Interviewer: The target is PTS lactose/cellobiose transporter subunit IIA from Erysipelotrichaceae: MEALENVSFQIISYAGSAKAKCYEALQAVKAGDFEKAELLLKEGQELFIEAHKVHTQLIQKEANNEAVTPTLLLIHAEDQLMNAEISREYLLEIIALQKEVAQLKKEK

The starting nanobody, numbered sequentially rather than by an antibody scheme, is: QVQLQESGGGLVQPGGSLRLSCAASGSTFSDYFLGWYRQPPGKQREWVATIGTLGMAIYADSVKGRFAISRDNAKNTVYLQMNDLKPEDTAVYYCNAARGLLSSWGQGTQVTVSS

Predicted complex (target, then binder):
């Protein structure tokens, strides 16, 4: 069954799309459009949730003695998921700082 | 390697509640995806809930609305609050910590829901 390849592609797609949404949210914050940024962050979060759901399928397979042979595609999928998670974490912190700076400028 | 130890299992009546804990040692798991899985009698291990590094929680349909997963990175602990327990929730519950291709499992804690 090509389920492993399909799962790997799904992880890559969801993780990549989630990362892109977070980056778009940062651009919206830089442009002062905090409402758009909030919507983009919500969309990105939903995509991260889907990526995690797909990833748990692989963990469940290994737990049930369905050996998962590492392939280059699977390794790439795992790298993309970790990259997207770390990128999102830092982008959220940057966005929070940008919002704080905007507020401080408004109070001057 | 992170080492995981579950606790908090036991015997409970239908409709009851339990809180499972999973403590990590040997490493911090702030950058790990944390999850709970369960193995009902005579069945395969099945996914229950996962919490991401930033606190995003997802649940299997069978437990959504009844179970809540949370994490405390300062204590290297993940929790599963189980409410409105049903006989079909009877299983050995396992904690999982995953980062990339690295995955670690606890030893399991028995939850029995029986009148």
């Amino acid at each position: 069954m090509e389920a492993l390849e399909n799962v790997s592609f799904q992880i890559i797609s969801y993780a990549g799309s989630a990362k892109a949404k977070c980056y778009e949210a940062l651009q919206a914050v830089k442009a002062g459009d905090f409402e758009k940024a909030e919507l983009l962050l919500k969309e990105g979060q939903e995509l991260f949730i889907e990526a995690h759901k797909v990833h748990t399928q692989l963990i469940q397979k290994e737990a049930n003695n369905e050996a998962v042979t590492p392939t280059l595609l699977l390794i790439h999928a795992e790298d993309q998921l970790m990259n997207a998670e770390i990128s999102r974490e830092y982008l959220l912190e940057i966005i929070a700082l940008q919002k704080e700076v905007a507020q401080l400028k408004k109070e001057k | 390697q992170v080492q995981l130890q579950e606790s908090g299992g036991g015997l409970v009546q239908p409709g009851g509640s339990l809180r499972l804990s999973c403590a990590a040692s040997g490493s911090t798991f702030s950058d790990y995806f944390l999850g709970w899985y369960r193995q009902p009698p005579g069945k395969q291990r099945e996914w229950v809930a996962t919490i991401g590094t930033l606190g995003m929680a997802i649940y299997a349909d069978s437990v959504k609305g009844r179970f809540a997963i949370s994490r405390d990175n300062a204590k290297n602990t993940v929790y599963l609050q189980m409410n409105d327990l049903k006989p079909e929730d009877t299983a050995v519950y396992y904690c999982n910590a995953a980062r990339g291709l690295l995955s670690s499992w606890g030893q399991g804690t028995q939850v029995t829901v029986s009148s």

Designer: All structures and outcomes here are computed predictions, untested by experiment.

Interviewer: The first step is Asn96Tyr, in the binder's CDR3. What happens?

Designer: It is predicted to diminish binding. Asn96 only grazes the target's Ile59, and with tyrosine the binder cannot be placed reliably. The ring may be too bulky here, but that is a guess. The starting design stays.

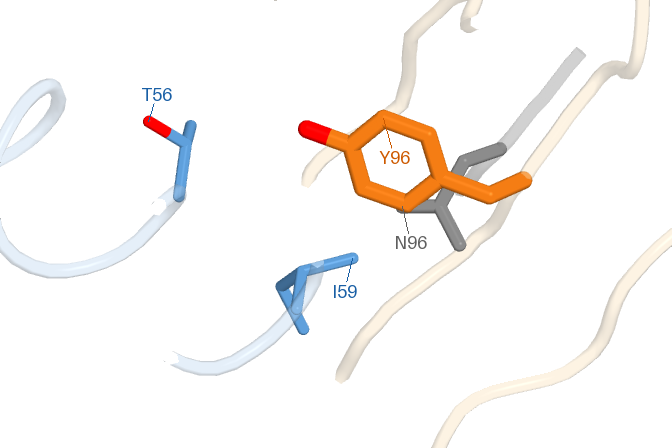
Asn96Tyr with target Thr56 and Ile59; in close-ups the old side chain is gray, the new one orange and target residues blue. Throughout, dashed lines are the polar contacts of just the one model drawn; only those that persist from model to model count as bonds in the text.

Interviewer: What about Arg99Ile, in the same loop?

Designer: Predicted affinity is essentially unchanged. Neither the charged arginine nor the hydrophobic isoleucine keeps a lasting contact with the target, which probably explains the indifference. Arg99 remains.

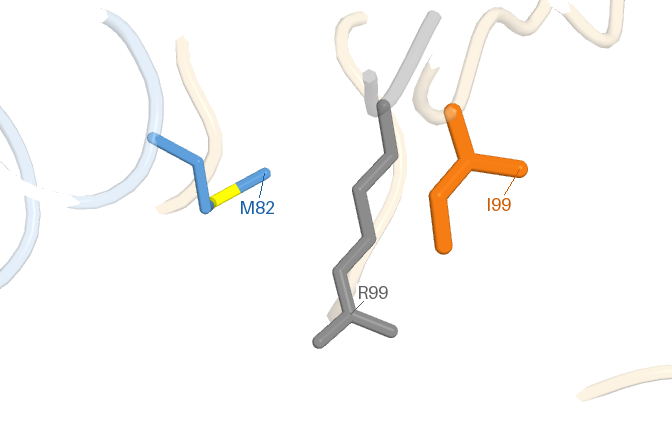
Arg99Ile, shown with target Met82.

Interviewer: And Ile58Trp, in CDR2?

Designer: The predicted effect is neutral. Isoleucine rests against the target's Ile49, His52 and Lys53, while tryptophan keeps only His52. Elsewhere, binder Thr53 gains packing against target Glu85, and binder Phe33 loses target Leu81. The larger ring brings no net advantage and is not kept.

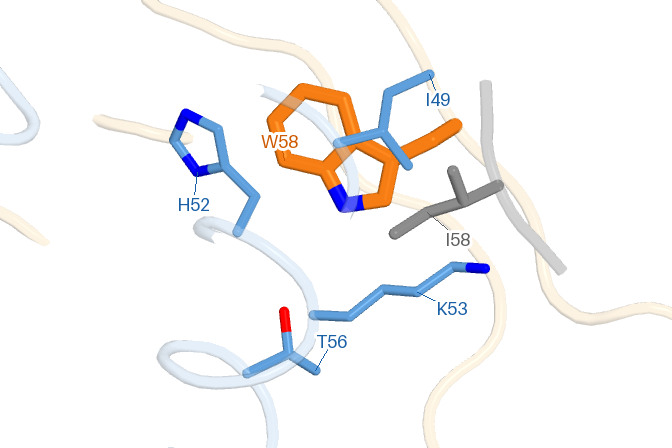
Ile58Trp with target Ile49, His52, Lys53 and Thr56.

Interviewer: How does Leu54Phe, also in CDR2, fare?

Designer: It is predicted to boost binding. Leucine lies against the target's Arg88 and Glu89, whereas phenylalanine meets Glu85, Ile86 and Glu89. Even charged residues offer nonpolar carbon chains, and the ring may cover this stretch of helix well. This becomes the best design so far.

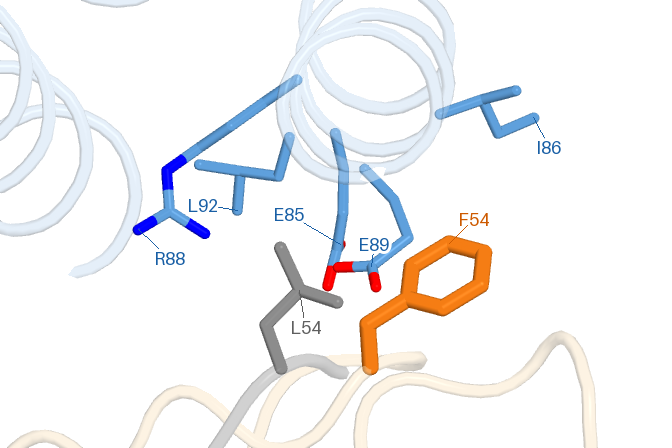
Leu54Phe with target Glu85, Ile86, Arg88 and Glu89.

Interviewer: From there, what does Met56Gln in CDR2 do?

Designer: Predicted affinity decreases. Methionine nestles among the target's Gln45, Phe48, Ile49 and Arg88, but glutamine only brushes Gln45 and Arg88. The side chains are similar in length, so the likely problem is a polar amide facing the hydrophobic Phe48 and Ile49. The binder keeps Met56.

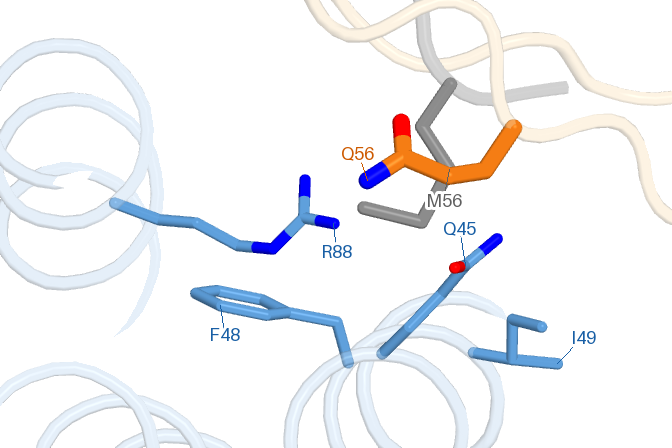
Met56Gln with target Gln45, Phe48, Ile49 and Arg88.

Interviewer: The next step puts a mutation in each CDR: Asp31Tyr, Ile58Leu and Leu101Ala. What is the result?

Designer: It is about level by the score, and none is kept. Binder position 31 skims target Met82 either way. Leu58 retains target Ile49 and His52 but loses Lys53. Binder Leu101 sits against target Pro70, Leu74 and Ile75, while alanine meets Val68 and makes a backbone hydrogen bond with Glu78.

Among other shifts, binder Arg99 gains a salt bridge to target Asp79, and binder Thr53 loses its hydrogen bond to target Glu85. Gains and losses may cancel.

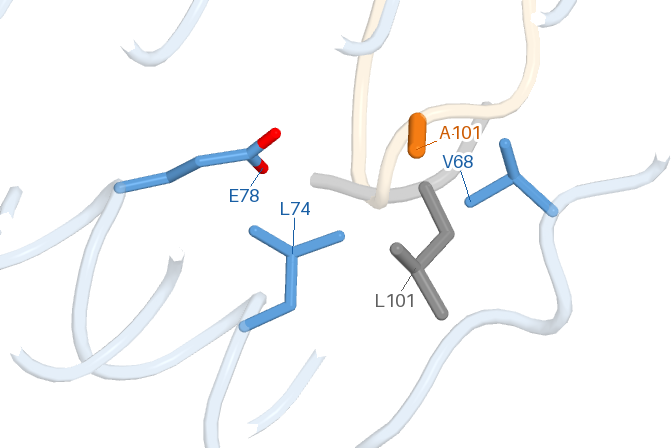
Leu101Ala with target Val68, Leu74 and Glu78, the old binder overlaid on the new pose.

Interviewer: What about Gly100Tyr, in CDR3?

Designer: Predicted affinity holds about steady. Glycine hardly reaches target Glu78, while tyrosine lies against Ile75, Glu78 and Asp79, hydrogen bonding to both acidic residues. Binder Arg99 also pairs with that aspartate. However, binder Phe33 loses target Glu85, and binder Leu101 loses target Pro70. New contacts need not add up to a gain, and Gly100 stays.

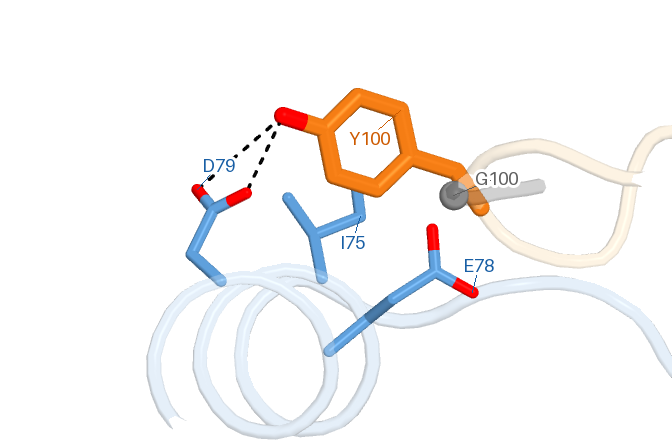
Gly100Tyr with target Ile75, Glu78 and Asp79.

Interviewer: And Gly52Asn, Met56Ser and Ile58Phe together, all in CDR2?

Designer: That design is expected to be a much weaker binder, and it is dropped. Asn52 hydrogen bonds to target Glu85, which glycine only grazed. Ser56 gives up methionine's packing, leaving a faint touch on target Arg88, and Phe58 holds target Ile49 and His52 without Lys53. Losing methionine is a plausible cause, but this step cannot separate the mutations.

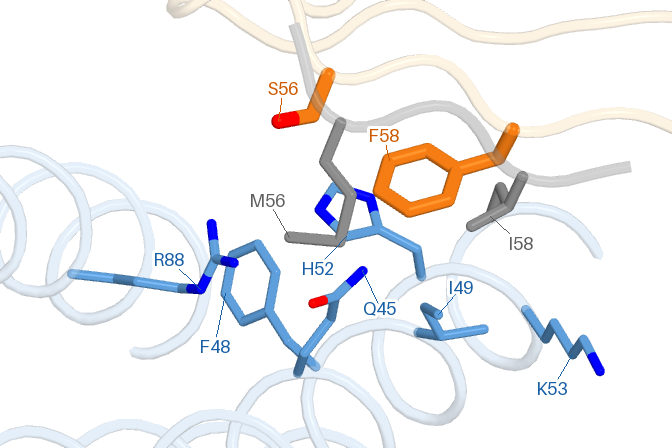
Ile58Phe and Met56Ser with target Gln45, Phe48, Ile49, His52, Lys53 and Arg88.

Interviewer: What does Ile58Leu do alone?

Designer: The predicted effect is negative. Leucine keeps the target's His52 and Lys53 but loses Ile49. Tryptophan also lost Ile49 at no cost, so the contacts do not fully explain this. Ile58 is retained.

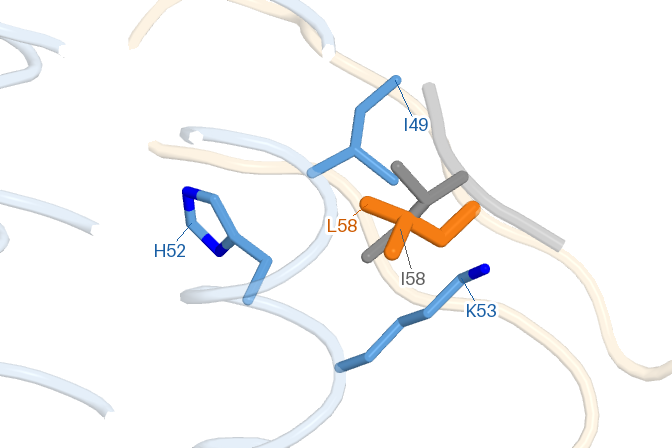
Ile58Leu with target Ile49, His52 and Lys53.

Interviewer: How about Phe54Arg, Ile58Glu and Leu101Tyr?

Designer: Predicted affinity decreases sharply, and the set is discarded. No dependable arrangement of the complex emerges, so there are no new contacts to read. All the replaced side chains were hydrophobic and lay against the target. Burying charges in place of two of them could be costly, though no single mutation can be blamed.

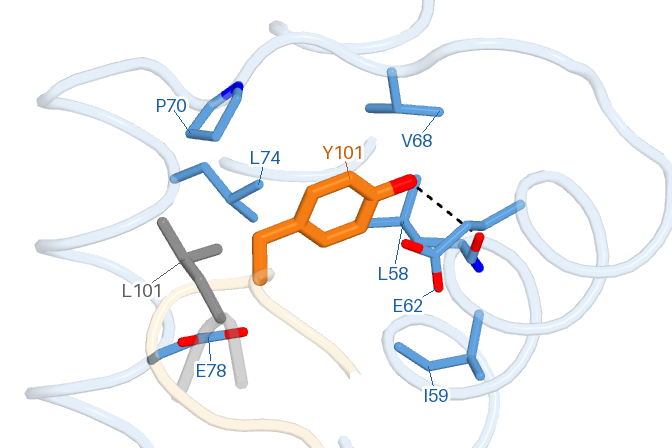
Leu101Tyr with target residues including Ile59, Pro70, Leu74 and Glu78.

Interviewer: And Phe54His, Met56Ala and Leu101Phe?

Designer: Together they are predicted to diminish binding greatly. His54 hydrogen bonds to target Glu89 but loses Glu85 and Ile86. Ala56 reaches only target Phe48, while Phe101 keeps leucine's partners. Thinner packing around CDR2 seems the likeliest explanation. The best design so far is unchanged.

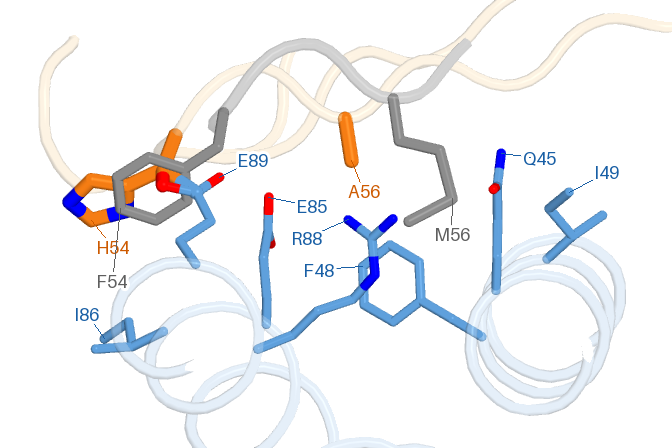
Phe54His and Met56Ala with target Gln45, Phe48, Ile49, Glu85, Ile86, Arg88 and Glu89.

Interviewer: What happens with Thr53Asp, in CDR2?

Designer: It is far inferior by the score. Threonine makes both backbone and side-chain hydrogen bonds with target Glu85, and with aspartate the binder's placement becomes uncertain. A negative charge beside that glutamate would probably be repelled. Thr53 stays.

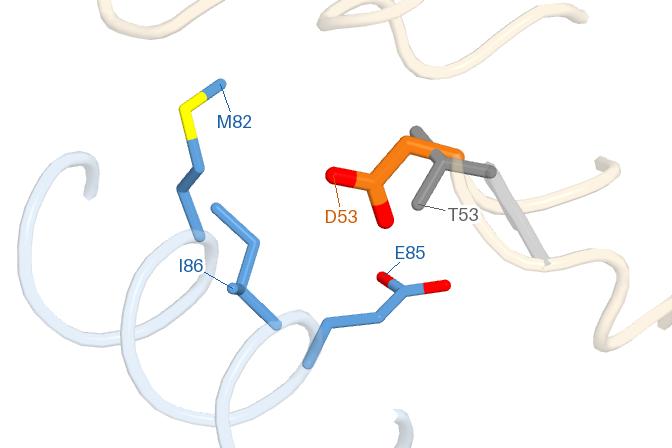
Thr53Asp with target Met82, Glu85 and Ile86.

Interviewer: Next come Phe33Gly in CDR1, Gly52Ser and Met56Lys. How do they fare?

Designer: The predicted effect is strongly negative, and none is carried forward. The modelled complex is too uncertain to interpret. Glycine removes a ring that lay against the target's His52, His55, Leu81, Met82 and Glu85, while lysine brings positive charge to a site by target Phe48, Ile49 and Arg88. Either could hurt, and the serine's share is unknown.

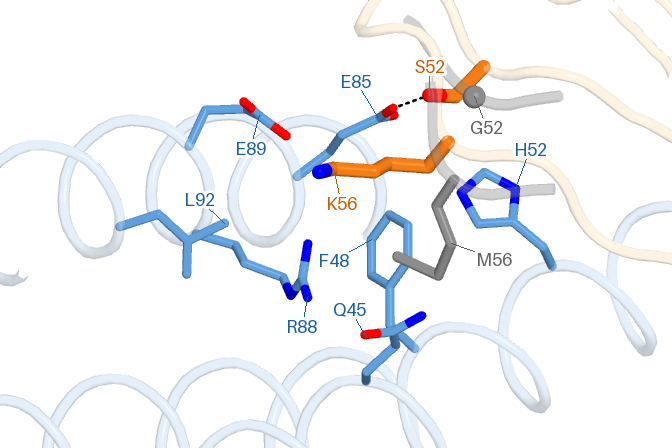
Met56Lys and Gly52Ser with target residues including Phe48, His52, Glu85 and Arg88.

Interviewer: What does Gly52Asn do alone?

Designer: Predicted affinity increases greatly. Where glycine scarcely met the target, asparagine fits against His52 and Glu85 and hydrogen bonds to the glutamate. Binder Thr50 gains hydrogen bonds to target His52 and Thr56, and binder Arg45 a backbone one to target Gln60. Some packing is lost, including binder Phe54 against target Ile86.

A small amide seems to fill a polar gap. This also suggests that the earlier loss came from adding Met56Ser, Ile58Phe or both. Asn52 joins Phe54 in the best design so far.

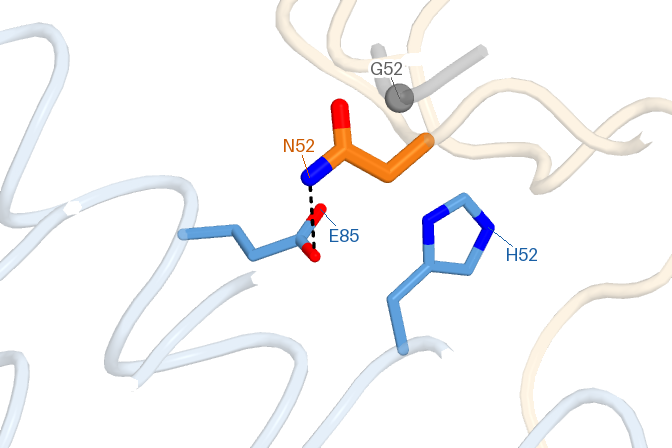
Gly52Asn with target His52 and Glu85.

Interviewer: On that design, what about Phe54Trp, Ile58Asp and Leu101Ser?

Designer: The result is expected to be a far weaker binder. Trp54 keeps phenylalanine's current target partners, Phe48, Glu85 and Arg88. Asp58, however, loses the packing against target His52 and Lys53, and Ser101 leaves target Pro70, Leu74 and Ile75, merely brushing Glu78. The new hydrogen bonds from binder Arg45 and Thr50 vanish too. The short polar replacements are the likelier culprits, and the whole set is dropped.

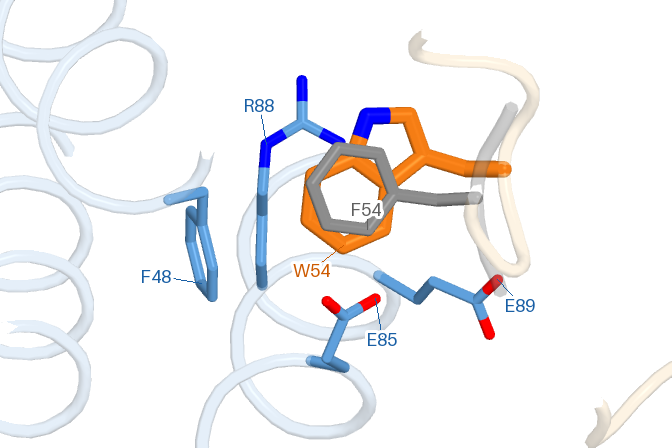
Phe54Trp with target Phe48, Glu85, Arg88 and Glu89.

Interviewer: And Asn52Phe?

Designer: It is predicted to diminish binding by a wide margin. The ring reaches the target's Phe48 and His52 but cannot supply the hydrogen bond to Glu85. Binder Thr50 also loses its bond to target Thr56, and binder Arg45 its bond to target Gln60. The site appears to suit something smaller and polar, so Asn52 remains.

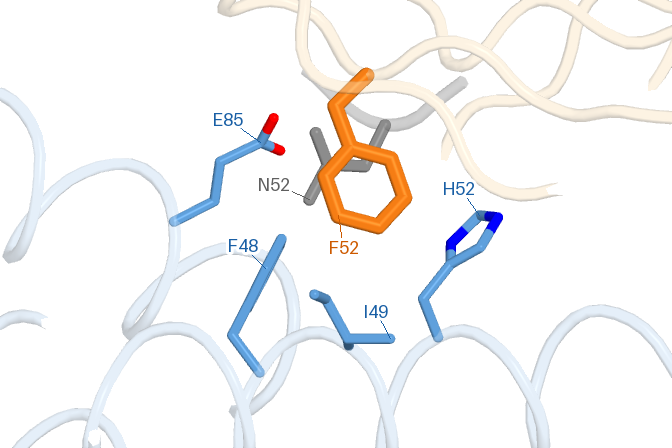
Asn52Phe with target Phe48, Ile49, His52 and Glu85.

Interviewer: What comes of Phe33His, Phe54Leu and, in CDR3, Ser103Val?

Designer: The predicted effect is positive. His33 keeps the target's His55 and Glu85, loses His52 and Leu81, and hydrogen bonds to Glu85, as binder Asn52 stops doing so. Leu54 retains target Phe48, Glu85 and Arg88 and adds Glu89. Val103 gives up serine's hydrogen bond to target Glu62, only skimming it and Ile59.

Histidine may help by combining a ring with a hydrogen bond donor, but no mutation is isolated here. All three enter the best design so far.

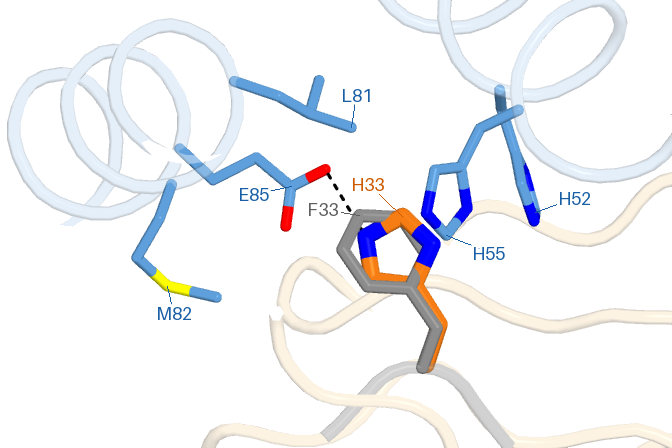
Phe33His with target His52, His55, Leu81, Met82 and Glu85.

Interviewer: How about Thr50Asn, in CDR2?

Designer: Predicted binding is much the same. Threonine hydrogen bonds to the target's His52 and Thr56, while asparagine keeps the Thr56 bond and leans against His52. Either small polar residue seems acceptable, and Thr50 stays.

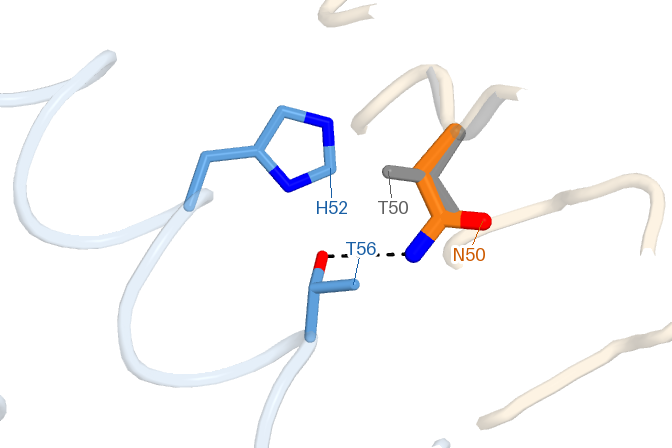
Thr50Asn with target His52 and Thr56.

Interviewer: Which design is best overall?

Designer: The one carrying Phe33His, Gly52Asn and Ser103Val, with position 54 back at its original leucine. It is expected to be a much stronger binder than the start, and its interface is predicted with confidence: QVQLQESGGGLVQPGGSLRLSCAASGSTFSDYHLGWYRQPPGKQREWVATINTLGMAIYADSVKGRFAISRDNAKNTVYLQMNDLKPEDTAVYYCNAARGLLVSWGQGTQVTVSS

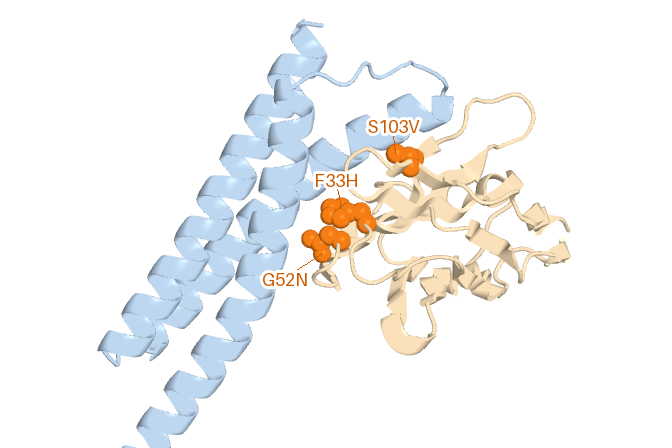
The whole final complex, with the target pale blue, the binder pale orange and side chains that differ from the start as orange spheres.

Interviewer: What does this target want from a binder?

Designer: The predictions favor neutral polar side chains around the target's Glu85 and His52, supplied by binder His33, Thr50, Asn52 and Thr53. Asn52 has the clearest support, whereas His33 appears only in combination.

Around that center, they favor hydrophobic packing: binder Met56 against target Phe48 and Ile49, Ile58 against target His52 and Lys53, and Leu101 against target Pro70, Leu74 and Ile75. Position 54 takes phenylalanine or leucine, possibly depending on its neighbors. The binder's framework residues Tyr37, Gln44, Arg45, Trp47 and Trp105 cover the target helix from Thr56 to Asn64, though no step varies them.

The predictions disfavor aspartate at binder position 53, phenylalanine at 52, glutamine at 56, leucine alone at 58 and tyrosine at 96. Less certainly, since the evidence comes from combined mutations, they argue against shortening Met56, putting an acid at 58 or removing the ring at 33.